# Designing a minibinder for a Spy/CpxP family chaperone

The most distinctive residue at this site is a phenylalanine, the second of an adjacent pair on a loop near the target's N-terminus. The target is a Spy/CpxP family protein refolding chaperone from Xanthomonadales, and the rest of the site is largely helical, with hydrophobic stretches bordered by arginines and glutamines. The binder has 80 residues. All structures and binding outcomes here are computed predictions, not measurements.

Target sequence: MIRRSLLALTLVAGLTSAHHAVAGPFFNRVQAPSAQELGLDASQQAAWEQIQAQTLAFRKATLSSIEAELAETRVALADPDVDLRAIGADYQTIALTALMEQRQLRDQRLAFYDSLNPSQQAQVRGFLIQATEQAERALQAIAVLQGRD

Starting binder: GPSREEIDAAVADIADFLPPNGFSSVRRAIREFRRTGTEESFQRLLEAIEEADLEYAVLRYMHRLLVDGDWDDPEDEEEE

Structure prediction before any mutation:
Amino acid sequence: MIRRSLLALTLVAGLTSAHHAVAGPFFNRVQAPSAQELGLDASQQAAWEQIQAQTLAFRKATLSSIEAELAETRVALADPDVDLRAIGADYQTIALTALMEQRQLRDQRLAFYDSLNPSQQAQVRGFLIQATEQAERALQAIAVLQGRD
Amino acid sequence: GPSREEIDAAVADIADFLPPNGFSSVRRAIREFRRTGTEESFQRLLEAIEEADLEYAVLRYMHRLLVDGDWDDPEDEEEE
Repeated sequence: MIRRSLLALTLVAGLTSAHHAVAGPFFNRVQAPSAQELGLDASQQAAWEQIQAQTLAFRKATLSSIEAELAETRVALADPDVDLRAIGADYQTIALTALMEQRQLRDQRLAFYDSLNPSQQAQVRGFLIQATEQAERALQAIAVLQGRD
Repeated sequence: GPSREEIDAAVADIADFLPPNGFSSVRRAIREFRRTGTEESFQRLLEAIEEADLEYAVLRYMHRLLVDGDWDDPEDEEEE
């Protein structure tokens, strides 16, 4: 049953972004190539490190926004006249801001990929192919166990 | 329904997908099913997969890689 997943998507768009910003599950058989494995030159290495730093900063800022809003929510809910619509709008604003910032980071990561030479790009695509194949096998395996094909 | 061979292959594929320090309830259910092979342990495995929302976790993983373009896996934190 996917009822839990639908509810999470509707209620927690900002919290889903914060979850991605702090931690996600590791899949130990498929790993992105390192800067050394890709053979990044000094300029490419600096660009990649800047994207990584911006990603970390984004995750920390988003978590801080959610933590601050949770503290305000706790106080607001003590008021019998609390405006639940206003509270919800605040979380939605956090979620939309995080989405816009994640898209900006995505554009930077894709521009970085475009700057790689064909051999470096092939290594990244090889990783993405392996990750996609692993995900396909996992989803098919779940379907088999549940009697679905 | 799936054959026992298909079940065993599917369990292996799921086990290979799971991180070493996450989804502990699913990993425990897999170990118990492999140890006992009973219908009860199989049903507990199905329940663990559903409770962990493992299908959604796979989709979130692919969203991070393909939609966000975030290929770097920054930490070893365990998620339960």

Each trial changes the best design so far and is compared with it.

## Trial 1: D13A, F17W and W71F

The set D13A, F17W and W71F is worth a look, because it improves predicted binding. In the binder's first helix, Ala13 settles against target Arg137, which the aspartate only grazed. Trp17 gives up target Phe27 but adds Arg29 and Ala135, hydrogen bonding to the Arg29 backbone. In the binder's tail, Phe71 trades target Tyr113 for Ala32 and Leu128.

The pose shifts, and no single change can take the credit. All three are carried forward.

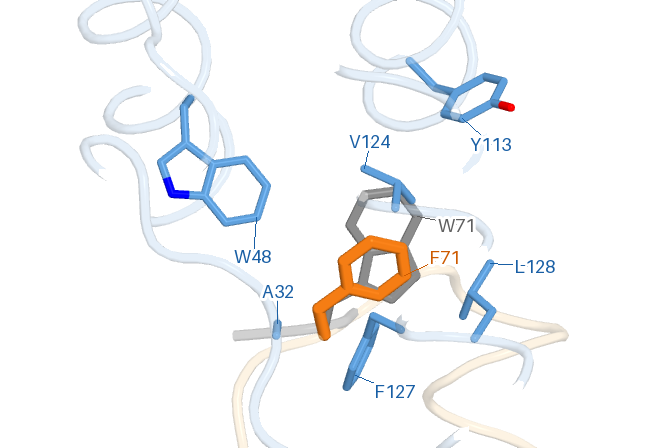
W71F near target Val124, Phe127 and Leu128, with the old side chain gray, the new one orange and target residues blue. These views use one predicted model apiece and draw its polar contacts as dashes; the text counts only contacts that most of the models share.

## Trial 2: D16E, R27I and R64K

Put simply, D16E, R27I and R64K leave the binder predicted to stick about as before. The longer Glu16 forms a salt bridge with target Arg137 but loses the hydrogen bond to the Gln134 backbone. Binder Ile27 rests on target Phe27 as the arginine did, and Lys64 still puts positive charge near target Arg59. These look like even trades, and none is kept.

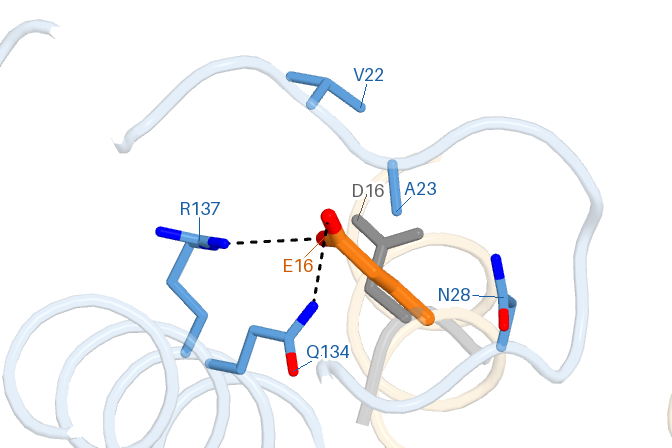
D16E beside target Asn28, Gln134 and Arg137.

## Trial 3: A10R, D16K and L18F

The A10R, D16K and L18F variant should bind far less tightly than the best design so far. It has no reliable pose, so we can reason only from the old contacts. Binder Ala10 fits against target Ala141, Val144 and Leu145, a poor home for a long, charged arginine. Lys16 may be repelled by target arginines, and Phe18 may crowd target Phe27.

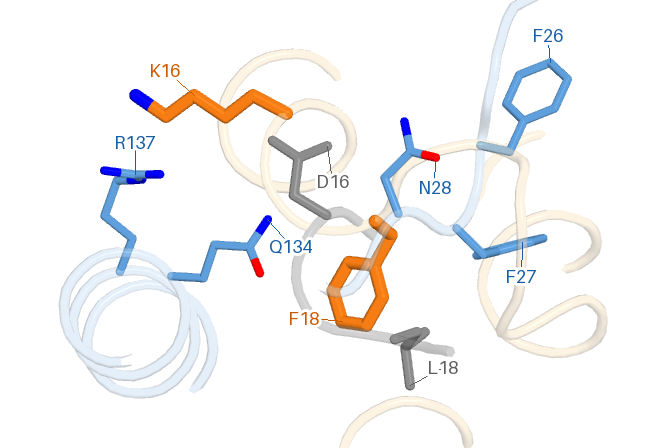
D16K and L18F laid onto the earlier design's pose, near target Phe27, Asn28 and Arg137.

## Trial 4: D68N and D72S

In this binder, D68N with D72S boosts predicted binding. Asn68, in the fourth helix, keeps the aspartate's contact with target Gln102 and its hydrogen bond to the Arg109 backbone. Ser72 lies against target Trp48, whereas Asp72 only brushed Gln52. Next door, binder Asp73 gains a hydrogen bond to the target's Ala32 backbone.

A less charged tail may settle more easily here. Both changes are carried forward.

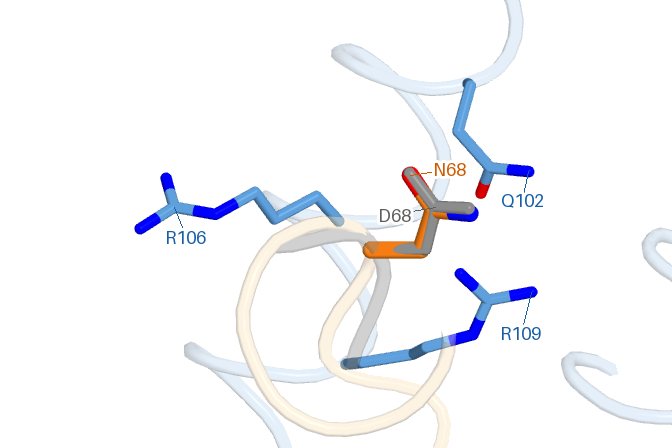
D68N with target Gln102, Arg106 and Arg109.

## Trial 5: F42V, I49M and L65W

With F42V, I49M and L65W, predicted binding deteriorates sharply. Shrinking Phe42 in the binder's third helix removes its contact with target Leu145, although Met49 now reaches that leucine. Trp65 extends beyond target Phe127 to Ala131 and Arg29, while binder Trp17 loses its hold on Arg29. The new ring may be displacing a useful one.

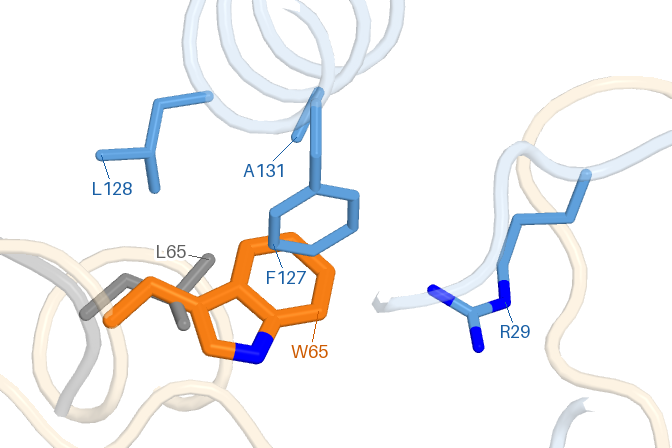
L65W among target Arg29, Phe127, Leu128 and Ala131.

## Trial 6: F23Y, R31H and P74G

The set F23Y, R31H and P74G is worth a look, because it impairs predicted binding. Binder Arg31, in the second helix, lay against target Phe27, and the shorter histidine makes no lasting contact. Tyr23 and Gly74 lose their predecessors' faint contacts with target Arg29. Binder Ile30 also leaves Phe27, so a looser grip on the target's loop is a plausible cause.

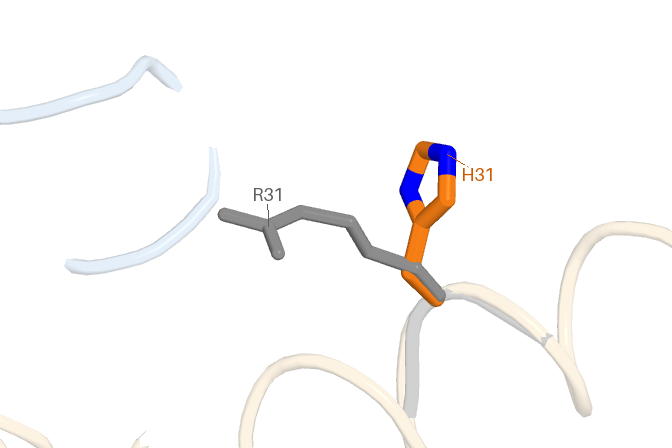
R31H, with the old binder laid onto the new pose and no target residue close enough to draw.

## Trial 7: L18N and E77Y

Put simply, L18N and E77Y make this binder stick less tightly in the prediction. Binder Leu18 covered target Phe27 and made backbone-to-backbone hydrogen bonds with Asn28 and Arg29. Polar Asn18 hardly reaches that loop, and the pose moves. Tyr77 finds target Gln52 and Thr55, where glutamate had no steady partner, but this apparently cannot compensate.

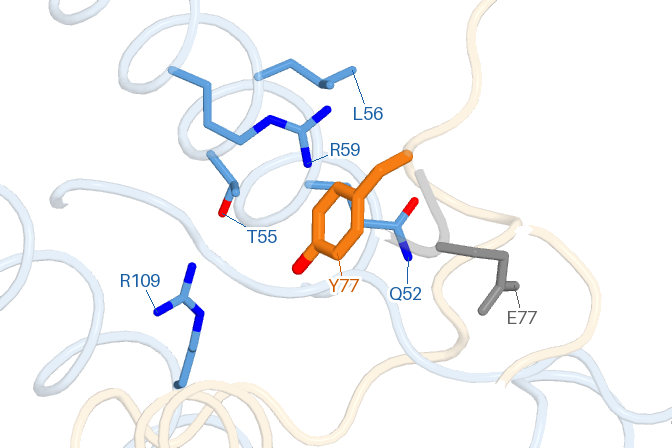
E77Y near target Gln52, Thr55 and Arg59, with the old binder laid onto the new pose.

## Trial 8: I14V and V58F

The I14V and V58F variant should bind much less tightly than the best design so far, and it cannot be placed with confidence. Binder Ile14 sat against target Ala141 and Ile142, and Val58 against Ala135 and Leu139. Valine may leave a gap at the first spot, while phenylalanine may overfill the second. Staying hydrophobic does not guarantee a fit.

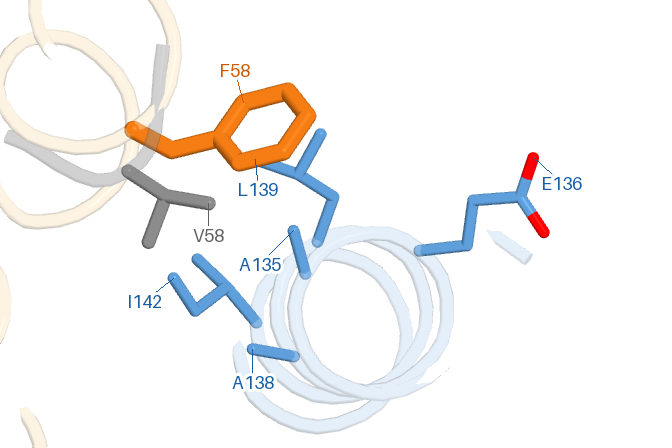
V58F laid onto the earlier design's pose, near target Ala135, Leu139 and Ile142.

## Trial 9: I30V, N68D and E79A

In this binder, I30V, N68D and E79A do not appreciably alter predicted binding. Binder Val30 still touches target Phe27, and position 79 has no steady contact either way. Asp68 loses target Gln102 but keeps the bond to the Arg109 backbone. This hints that D72S mattered more in trial 4, though neither change is tested alone. The best design so far stands.

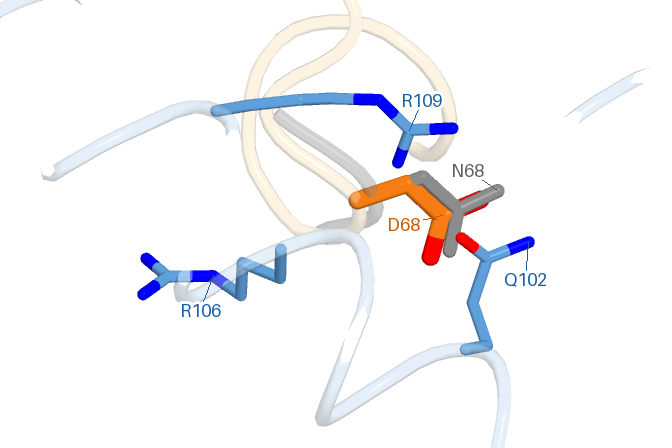
N68D beside target Gln102, Arg106 and Arg109.

## Trial 10: R35N, N68Y and G69E

With R35N, N68Y and G69E, predicted binding deteriorates. Binder position 35 stays out of contact, Tyr68 preserves the asparagine's contacts, and Glu69 adds target Arg106 and Leu110. However, the pose shifts and binder Asp73 lets go of target Gln31 and Ala32. Replacing a flexible glycine may redirect the tail that follows it.

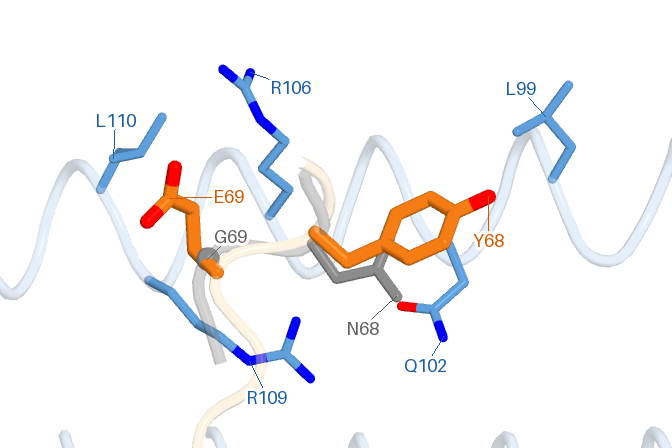
N68Y and G69E near target Gln102, Arg106, Arg109 and Leu110.

## Trial 11: W17Y, R34L and D70W

The set W17Y, R34L and D70W is worth a look, because it severely impairs predicted binding. Binder Tyr17 touches target Phe27 but loses Arg29, including the backbone hydrogen bond. Leu34 drops a faint contact with target Phe26. Trp70 reaches target Phe112, Tyr113, Val124 and Phe127, yet sacrifices the aspartate's salt bridges to Arg59 and Arg109. The pose changes, and the added hydrophobic contact seems a poor exchange.

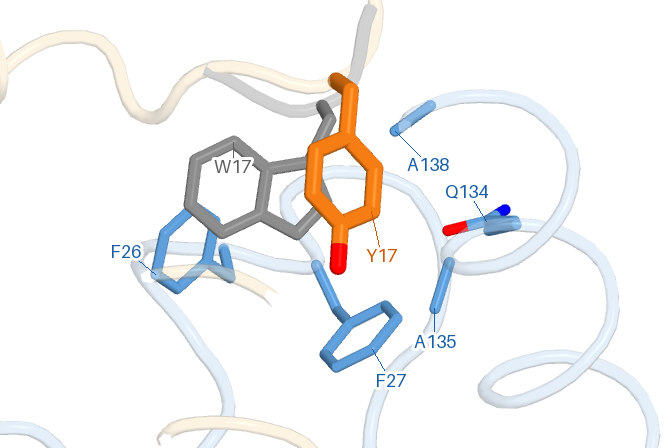
W17Y near target Phe27, Gln134, Ala135 and Ala138, with the old binder laid onto the new pose.

## Trial 12: A15L, R27A and L66K

Put simply, A15L, R27A and L66K are expected to make this binder stick less tightly. Binder Ala15 and Arg27 both touched target Phe27. Leu15 meets Phe26 instead, Ala27 has no steady partner, and Lys66 remains marginal. In the shifted pose, binder Leu18 loses its backbone bonds to the target's loop. Since isoleucine was tolerated at position 27, bulk there may matter more than charge.

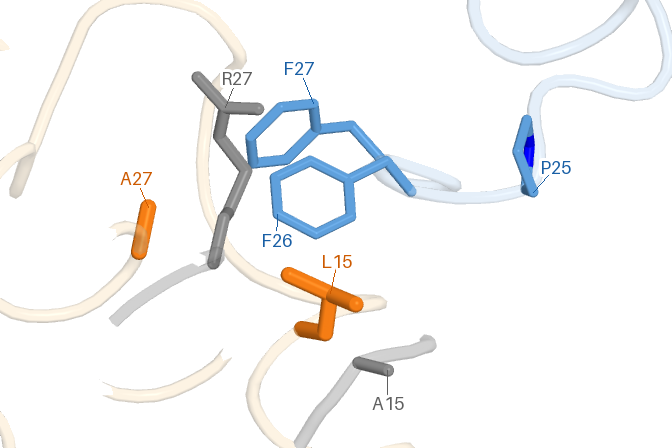
A15L and R27A beside target Pro25, Phe26 and Phe27.

## Trial 13: P2E and D16Q

The P2E and D16Q variant should bind about as well as the best design so far. Near the binder's N-terminus, Glu2 keeps target Val144 and adds Arg148. Gln16 exchanges a hydrogen bond to the target's Gln134 backbone for a backbone-to-backbone bond with Arg29. Position 16 seems not to require negative charge. Neither change is kept.

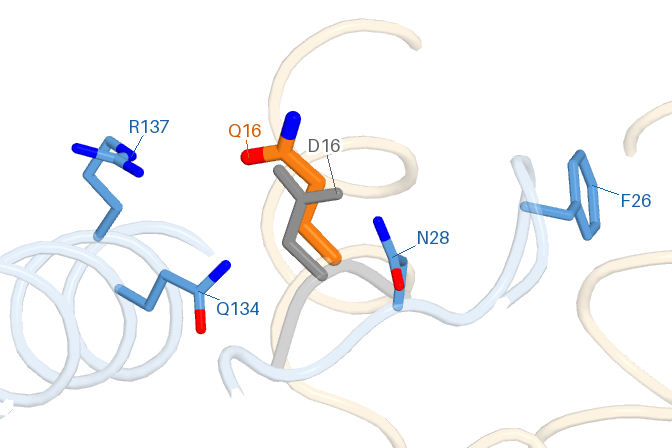
D16Q near target Asn28, Gln134 and Arg137.

## Trial 14: A10Y, V11F and L54Y

In this binder, A10Y, V11F and L54Y greatly reduce predicted binding, and no dependable pose emerges. Binder Ala10 and Leu54 sat directly against the target's last helix, Leu54 on Ile142, while Val11 just brushed Leu145. Aromatic rings probably cannot fit this close packing. As in trial 3, enlarging Ala10 is a suspect, but again it is not changed alone.

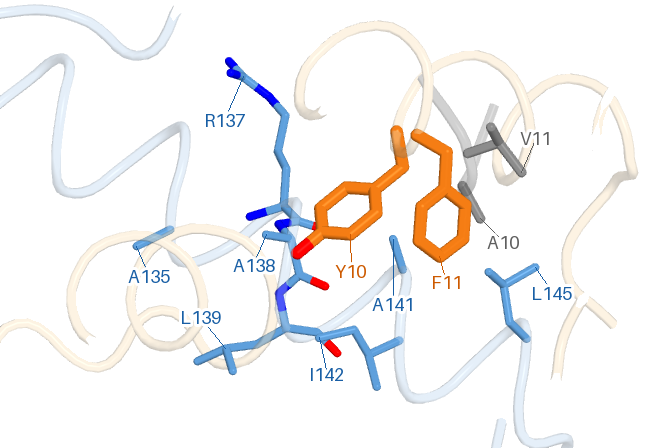
A10Y and V11F laid onto the earlier design's pose, near target Ala141, Ile142 and Leu145.

## Trial 15: W17F, V67L and D73A

With W17F, V67L and D73A, predicted binding deteriorates steeply. Of the tryptophan's target partners, Phe17 keeps only Ala138, and its ring has no NH to donate a hydrogen bond. Binder Leu67 preserves the bond to the target's Arg106 backbone, but Ala73 loses Gln31 and Ala32. The pose shifts, with the target's loop apparently released at both ends.

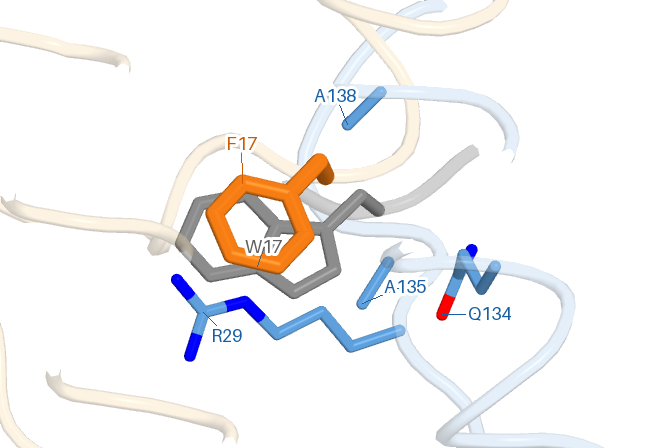
W17F with target Arg29, Gln134, Ala135 and Ala138.

## Trial 16: W17F, F71W and E77D

The set W17F, F71W and E77D is worth a look, because it greatly impairs predicted binding. Binder Phe17 again loses target Arg29. Trp71 trades target Tyr113 and Leu128 for Trp48 and Phe127, and Asp77 stays out of contact. The pose shifts, and binder Asp73 leaves target Ala32. Undoing both aromatic changes from trial 1 suggests that at least one of them matters.

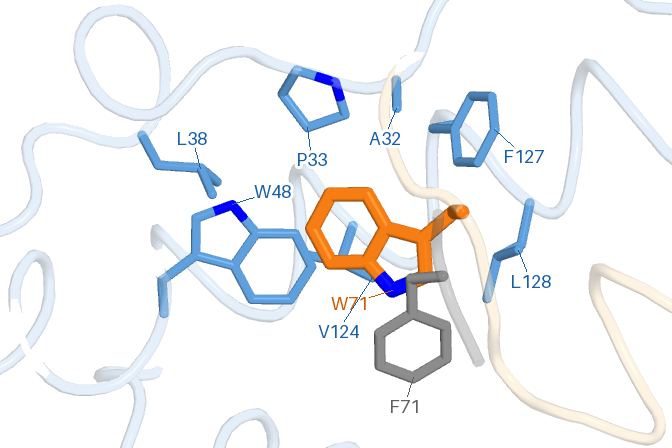
F71W among target Trp48, Val124, Phe127 and Leu128.

## What this target wants from a binder

The overall best is the design from trial 4, carrying D13A, F17W, D68N, W71F and D72S. It is predicted to bind far better than the start, with a confidently modelled interface.

Final binder: GPSREEIDAAVAAIADWLPPNGFSSVRRAIREFRRTGTEESFQRLLEAIEEADLEYAVLRYMHRLLVNGDFSDPEDEEEE

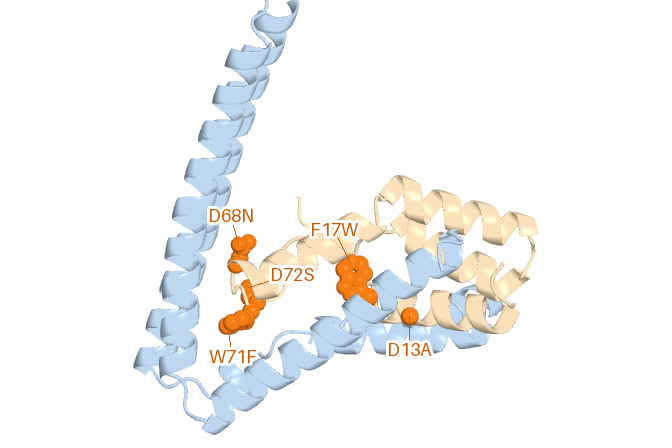
The final complex, with the target pale blue, the binder pale orange and side chains that differ from the start as orange spheres.

Since the changes come in groups, advice on single positions is inference. Along the target's last helix, from Ala135 to Leu145, the predictions favor closely fitted hydrophobic residues: the binder's small Ala10, aliphatic Ile14, Leu54 and Val58, and aromatic Phe42. They favor Trp17 bridging that helix and target Arg29, with binder Leu18 and long side chains at 27 and 31 surrounding target Phe27.

In the binder's tail, they favor Asp70 between target Arg59 and Arg109, Phe71 against target Val124 and Leu128, a small Ser72, and Asp73 bonded to the target's Ala32 backbone. Binder positions 2, 16 and 68 appear more forgiving. The predictions argue against bulky residues at 10 or 58, smaller rings at 17, a polar residue at 18, and new contacts gained at the cost of the grip on the target's loop.